# Nanobody mutants against large ribosomal subunit protein bL27m

The target, large ribosomal subunit protein bL27m: MATKKSGGSSRNGRDSKGRRLGVKLFGGEYATIGSIIVRQRGTKILPYKNVGLGRDHTIFALKEGIVSYYKDKTKTYVSIV

The starting nanobody, numbered sequentially along the chain: QVQLVESGGGLVQAGGSLRLSCAASGSISDARLTGWYRQAPGKQRELVAAIYWDDRLEYADSVKGRFTLSRDNAKNTVYLQMNSLKPEDTAVYYCNVLEGDAYWGQGTQVTVSS

Predicted starting complex, target first:
């Protein structure tokens, strides 16, 4: 009997080398300059203030501060405040 | 692992110019961001000028029109030309490369006297 983990579990596929997509810093968390905030395939989350966007669509902090997400109708933005 | 060495800082009178250089020990052409931060006593480190992976430039509002960032990928070097310097520009200037990790130079002091 398999034990289900938070966020679902999967025993399919091969072992992945720690490079998981997703939100790495949630709203209210502290970031330092260069911190990875979001790793994503496309721009599902858009950069706004005090963050940068990498070639691989990673969003990273340009400033020390608190991560803040804002959702418009269909778009989500992230800033450092 | 990238090592960064800044040069070009010093003492200059208001209205003068300085050119900062940052030589990297390895390629910086693929960095997410390369540029300069500065920190004055009692203040937080702030972005001054940056160049992104797609060659887009970004400047702090306080330096627009006075500072120019450029990059020489063949030499793995980034430059900051600082013109019309003001006493408020006095700070330690740090070269910065954001890749997988953040890399920082040791800092170079810029002092602008009135």
């Amino acid at each position: 009997m398999a034990t289900k983990k938070s966020g679902g579990s999967s025993r399919n596929g091969r072992d992945s080398k720690g490079r998981r997509l997703g939100v790495k810093l949630f709203g209210g968390e502290y970031a330092t300059i260069g911190s990875i905030i979001v790793r994503q395939r496309g721009t599902k989350i858009l950069p706004y203030k005090n963050v940068g966007l990498g070639r691989d669509h990673t969003i990273f902090a340009l400033k020390e501060g608190i991560v803040s997400y804002y959702k418009d109708k269909t778009k989500t933005y992230v800033s450092i405040v | 692992q990238v090592q960064l060495v800044e040069s070009g800082g010093g003492l200059v009178q208001a209205g003068g110019s300085l050119r900062l250089s940052c030589a990297a020990s390895g390629s910086i052409s693929d960095a997410r961001l390369t540029g300069w931060y500065r920190q004055a006593p009692g203040k937080q480190r702030e972005l001054v000028a940056a160049i992104y992976w797609d060659d887009r430039l970004e400047y702090a509002d306080s330096v627009k029109g006075r500072f120019t960032l450029s990059r020489d990928n063949a030499k793995n070097t980034v430059y900051l030309q600082m013109n019309s310097l003001k006493p408020e520009d006095t700070a330690v200037y740090y070269c910065n490369v954001l890749e997988g990790d953040a890399y920082w130079g040791q800092g170079t002091q810029v002092t602008v006297s009135s």

All structures and outcomes are computed predictions, and none has been confirmed by experiment.

## Arg32Phe and Leu33His

The Arg32Phe/Leu33His mutant is compared with the parent (the best design so far, here the starting one), and its predicted binding is far worse. In the parent's CDR1, Arg32 lies against target Gly54, Thr58 and Phe60, and Leu33 also meets Phe60. The mutant has no reliable placement on the target, so neither mutation can be singled out. Both are discarded.

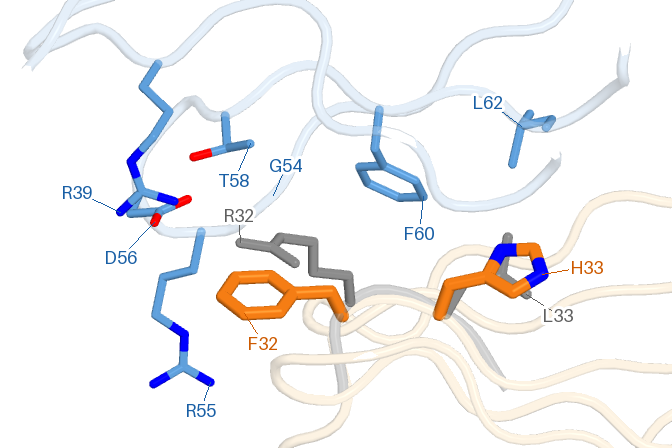
Arg32Phe and Leu33His overlaid on the parent's pose near target Arg39, Gly54, Thr58 and Phe60, with old side chains gray, new ones orange and target residues blue. In every panel, a dashed line is a polar contact in that particular model; only those that persist from model to model count as bonds in the text.

## Arg32Asn

Arg32Asn increases the binder's predicted affinity. Arg32 places a positive charge near target Arg39, which is also positive. The neutral Asn32 gives up target Thr58, keeps Gly54 and Phe60, and hydrogen-bonds to the backbone of Arg55. Relief of repulsion and the new bond plausibly account for the gain. This mutant becomes the parent.

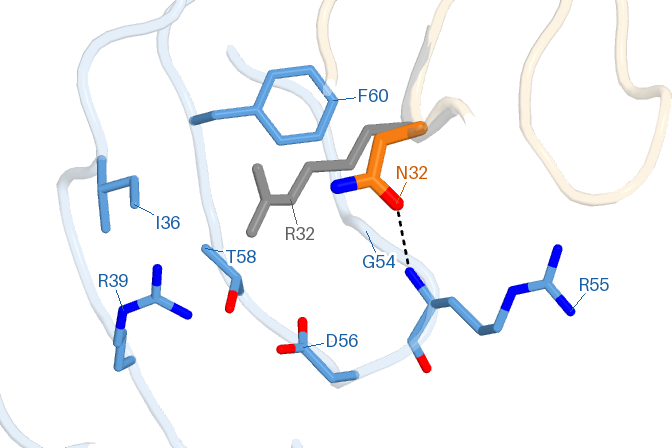
Arg32Asn with target Arg39, Gly54, Arg55 and Phe60.

## Ser29Arg

The binder with Ser29Arg should bind about as avidly as the parent. In CDR1, Ser29 only grazes target Arg55, and Arg29 finds no lasting partner, suggesting that the position contributes little. Ser29 stays.

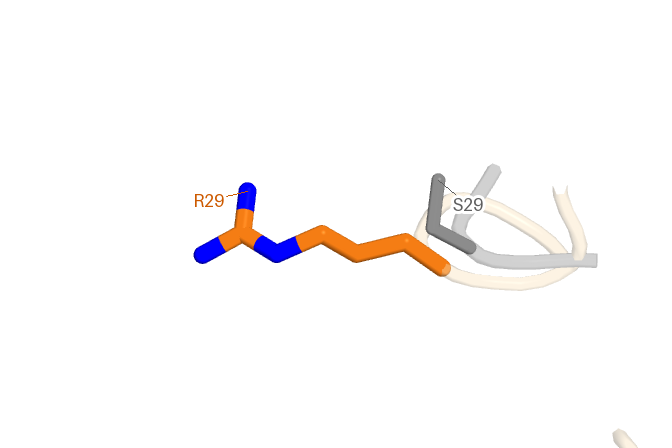
Ser29Arg, with no target residue near enough to be drawn.

## Tyr52Phe and Ala102Tyr

Against the parent, the Tyr52Phe/Ala102Tyr mutant is predicted to bind worse. In CDR2, Tyr52 brushes target Val51, Gly52, Leu53, Phe60 and Leu62, whereas Phe52 settles against Phe60 and Leu62. In CDR3, Ala102 skims target Ile33, whereas Tyr102 rests on Gly34. Elsewhere, binder Gln44 loses its hydrogen bond to the backbone of target Glu64, and binder Leu98 loses target Gly34. These losses may outweigh the new packing, and the pair is dropped.

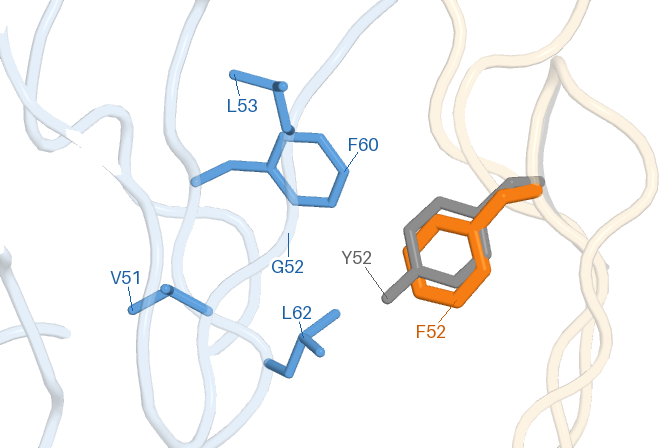
Tyr52Phe with target Val51, Gly52, Leu53, Phe60 and Leu62.

## Tyr52Glu and Ala102Tyr

Together, Tyr52Glu and Ala102Tyr sharply decrease predicted affinity. Both parent residues touch the target lightly, yet the mutant cannot be placed with confidence. It differs from the preceding mutant only at binder position 52, so glutamate appears less suitable there than phenylalanine, probably because a charge sits poorly beside target Phe60 and Leu62. The parent stands.

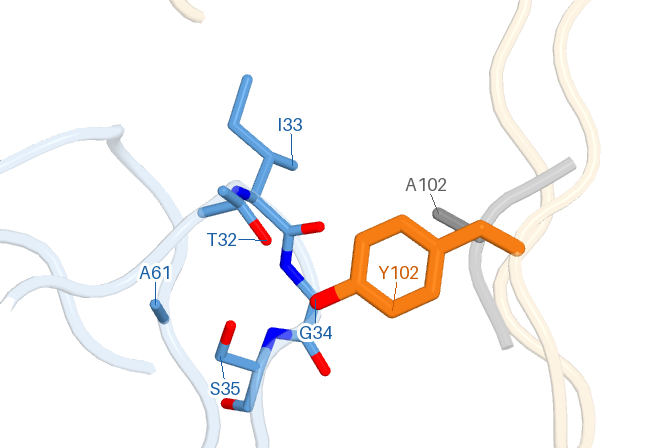
Ala102Tyr overlaid on the parent's pose near target Ile33, Gly34 and Ala61.

## Asn32Tyr and Ala102Gly

The binder with Asn32Tyr and Ala102Gly should bind less avidly than the parent. Tyr32 keeps target Gly54 and Phe60 and adds packing and hydrogen bonds with Asp56 and Thr58, but lacks Asn32's bond to the Arg55 backbone. Gly102 loses alanine's faint contact with target Ile33. Either loss could matter, and the added contacts evidently do not compensate. Neither mutation is kept.

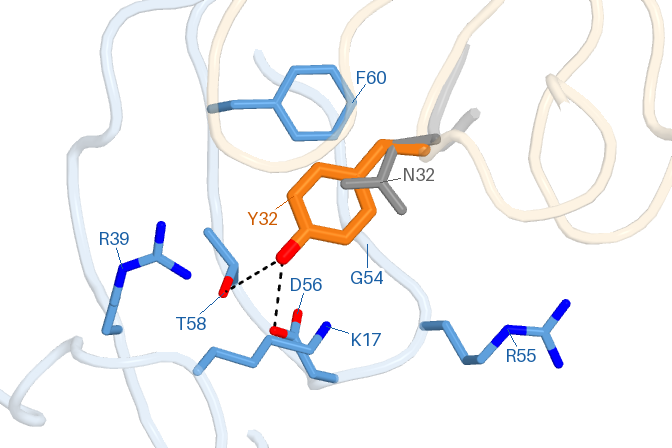
Asn32Tyr with target Gly54, Arg55, Asp56, Thr58 and Phe60.

## Gly100Trp

The Gly100Trp mutant's predicted binding is far worse than the parent's. Gly100 in CDR3 hardly reaches target Gly34, while Trp100 lies against target Arg39. That contact does not explain the decline, although the loop may accommodate a bulky indole poorly. The mutation is set aside.

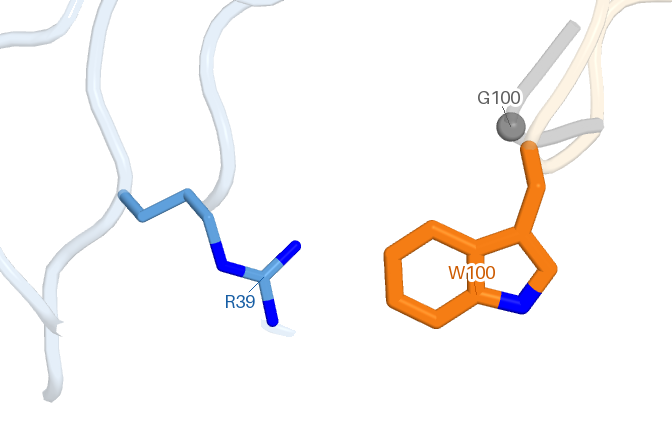
Gly100Trp with target Arg39.

## Trp53Glu and Ala102Leu

Trp53Glu with Ala102Leu greatly lowers predicted affinity. In the parent's CDR2, Trp53 hydrogen-bonds to the backbone of target Leu53 and lies along Gly54 and Arg55, while Ala102 is peripheral. No dependable pose emerges for the mutant. Loss of the indole is a plausible cause, but it is not isolated here. Both mutations are discarded.

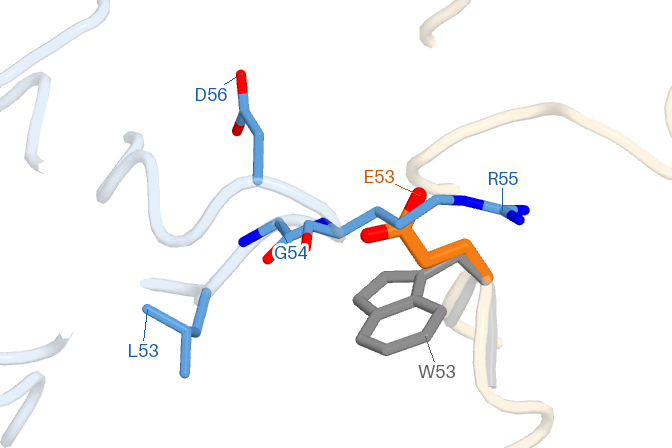
Trp53Glu overlaid on the parent's pose near target Leu53, Gly54 and Arg55.

## Ser29Glu and Trp53Val

The binder with Ser29Glu and Trp53Val should bind far less avidly than the parent. Its position on the target is uncertain, so no new contacts can be assigned. Ser29 has little contact to lose, whereas valine can reproduce neither the reach of Trp53 nor its side-chain hydrogen bonding, which casts suspicion on that mutation. The parent is unchanged.

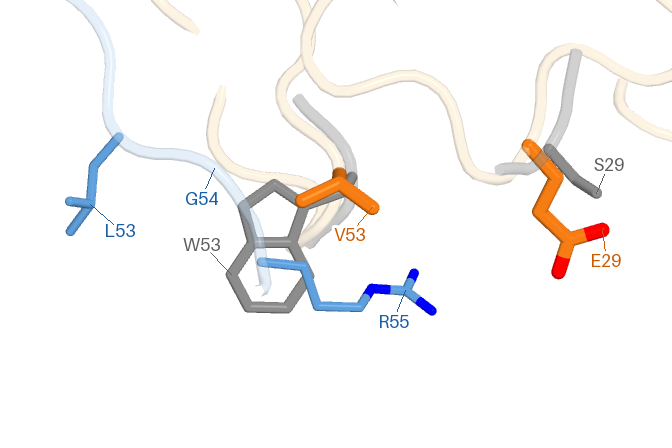
Trp53Val and Ser29Glu with target Leu53, Gly54 and Arg55.

## Tyr52Phe, Gly100Glu and Ala102Thr

Compared with the parent, the Tyr52Phe/Gly100Glu/Ala102Thr mutant is predicted to bind better. Phe52 again turns tyrosine's glancing contacts into packing on target Phe60 and Leu62. Glu100 forms salt bridges with target Arg19 and Arg39, which glycine cannot do. Thr102 remains marginal, brushing target Ile33 and Gly34. Charge pairing and hydrophobic packing could both contribute, and their shares are unresolved. All three mutations pass into the new parent.

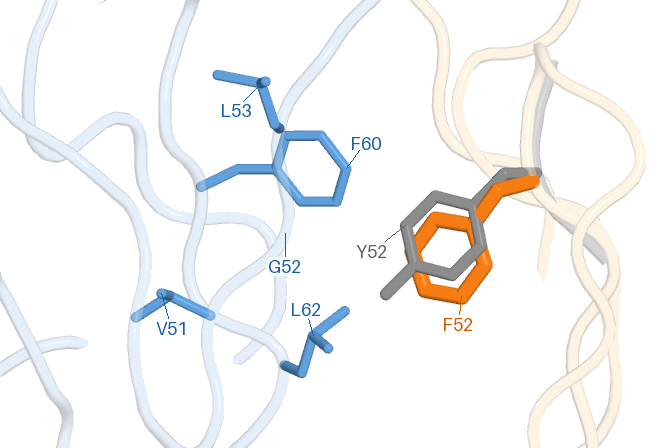
Tyr52Phe with target Leu53, Phe60 and Leu62.

## Asp30Glu

Asp30Glu leaves predicted affinity essentially unaltered. Either acid at this CDR1 position forms a salt bridge with target Arg55, so the extra methylene seems to make little difference. Asp30 is retained.

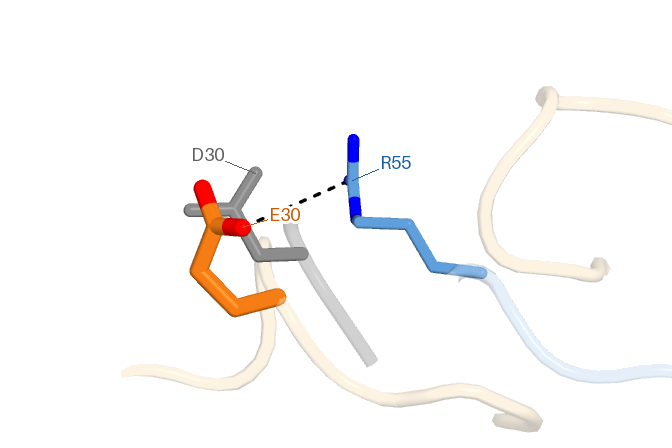
Asp30Glu with target Arg55.

## Trp53Gln

The binder with Trp53Gln should bind far less avidly than the parent. Gln53 still meets target Arg55 and hydrogen-bonds to its backbone, but tryptophan's bond to Leu53 and its contact with Gly54 are gone. Binder Asn32 also loses target Gly54. This single mutation suggests that the broad indole helps seat both CDR1 and CDR2 on this stretch of the target. Trp53 stays.

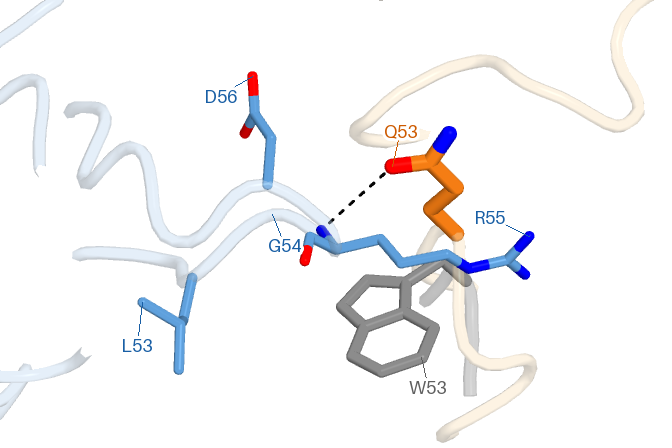
Trp53Gln with target Leu53, Gly54 and Arg55.

## Glu58Gln and Leu98Ile

The Glu58Gln/Leu98Ile mutant binds better than the parent in the prediction. In CDR2, Glu58 has no persistent target contact, and Gln58 just reaches target Leu62. In CDR3, Leu98 by now rests only on target Phe60, while Ile98 covers Gly34 as well. Either the better fit or the removal of a charge near a hydrophobic patch could be responsible. Both mutations are carried forward.

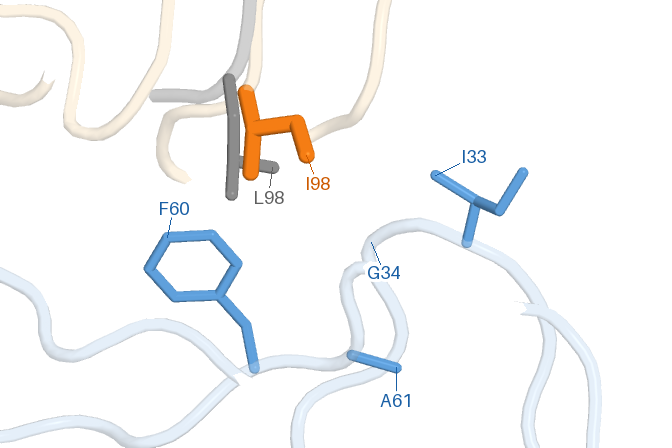
Leu98Ile with target Ile33, Gly34, Phe60 and Ala61.

## Asn32Trp, Trp53Ser and Glu100Gln

Combining Asn32Trp, Trp53Ser and Glu100Gln decreases predicted affinity. Trp32 adds target Thr58 but loses the backbone bond to Arg55. Ser53 touches only target Arg55, giving up Leu53 and Gly54. Gln100 trades the salt bridges to target Arg19 and Arg39 for a hydrogen bond to Arg39, though it also removes a like charge near Asp56. Any of these losses could contribute, and the contacts do not explain why the decline is milder than with Trp53Gln alone. None of the three is kept.

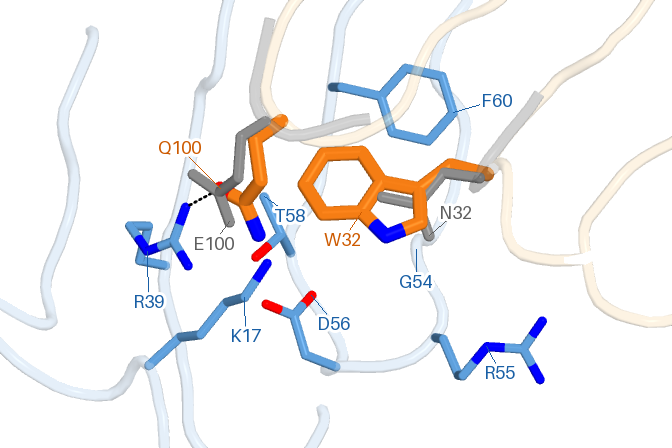
Asn32Trp and Glu100Gln with target Arg39, Gly54, Arg55, Asp56, Thr58 and Phe60.

## Ile98Asp

The binder with Ile98Asp should bind far less avidly than the parent. Ile98 lies on target Gly34 and Phe60, and with aspartate the complex has no well-defined arrangement. Burying a carboxylate against this nonpolar surface is probably costly. The mutation is dropped.

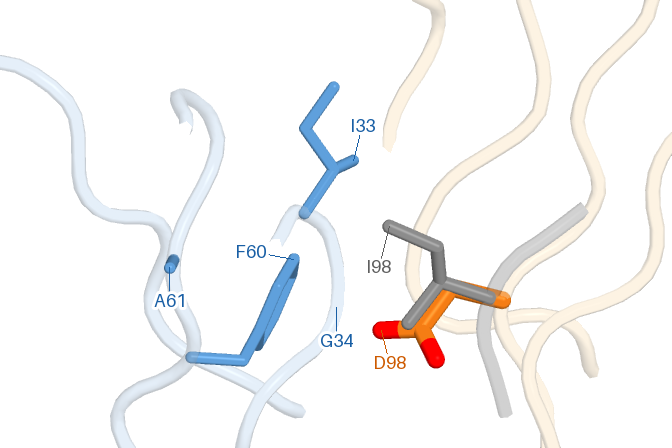
Ile98Asp overlaid on the parent's pose near target Ile33, Gly34 and Phe60.

## Ile98Met

The Ile98Met mutant's predicted binding is about equivalent to the parent's. Met98 keeps target Gly34 and Phe60 and adds Ile33 without evident benefit, suggesting that the site accepts hydrophobic side chains of different shapes. Ile98 is retained.

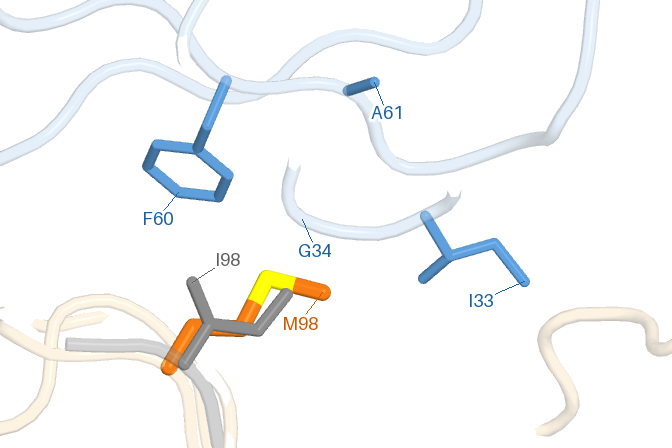
Ile98Met with target Ile33, Gly34, Phe60 and Ala61.

## The final design

The best design carries Arg32Asn, Tyr52Phe, Glu58Gln, Leu98Ile, Gly100Glu and Ala102Thr. It is predicted to bind far better than the starting nanobody, and its interface is modelled with confidence.

Final sequence: QVQLVESGGGLVQAGGSLRLSCAASGSISDANLTGWYRQAPGKQRELVAAIFWDDRLQYADSVKGRFTLSRDNAKNTVYLQMNSLKPEDTAVYYCNVIEEDTYWGQGTQVTVSS

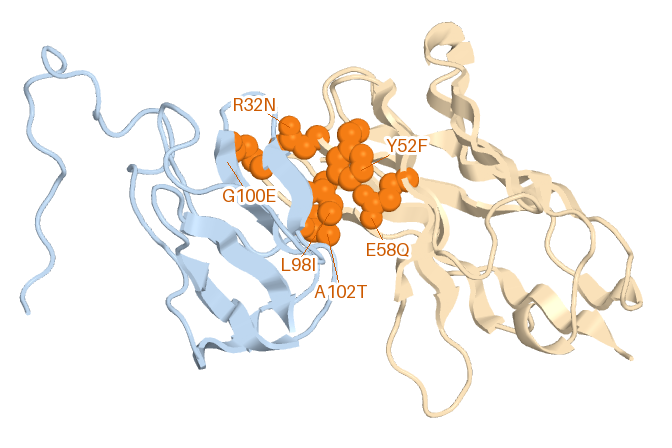
The whole final complex, with the target pale blue, the binder pale orange and side chains that differ from the start as orange spheres.

## What the target wants from a binder

The predictions favor nonpolar cover for the target patch formed by Ile33, Gly34, Phe60 and Leu62. Binder Leu33, Phe52 and Ile98 supply it, with methionine serving equally at 98. The framework contributes too: binder Tyr37, Arg45 and Trp104 lie against target Ile33, while binder Tyr37 and Gln44 hydrogen-bond to the backbones of target Leu62 and Glu64, respectively.

Along target Leu53 to Arg55, the predictions favor tryptophan at binder position 53 and the small, neutral asparagine at 32, each bonding to the target backbone. They also favor glutamate at binder position 100, facing target Arg19 and Arg39, although its benefit is seen only alongside other mutations. Binder position 29 tolerates arginine, and position 30 takes either acid.

The predictions argue against replacing binder Trp53, placing an acid at 52 or 98, tryptophan at 100, or arginine at 32 near target Arg39. Every mutant with an aromatic residue at binder position 32, or tyrosine or leucine at 102, is also predicted to bind worse, though each carries another mutation. Added contacts alone are a poor guide, since the predictions favor those that suit the local chemistry and preserve the existing backbone hydrogen bonds.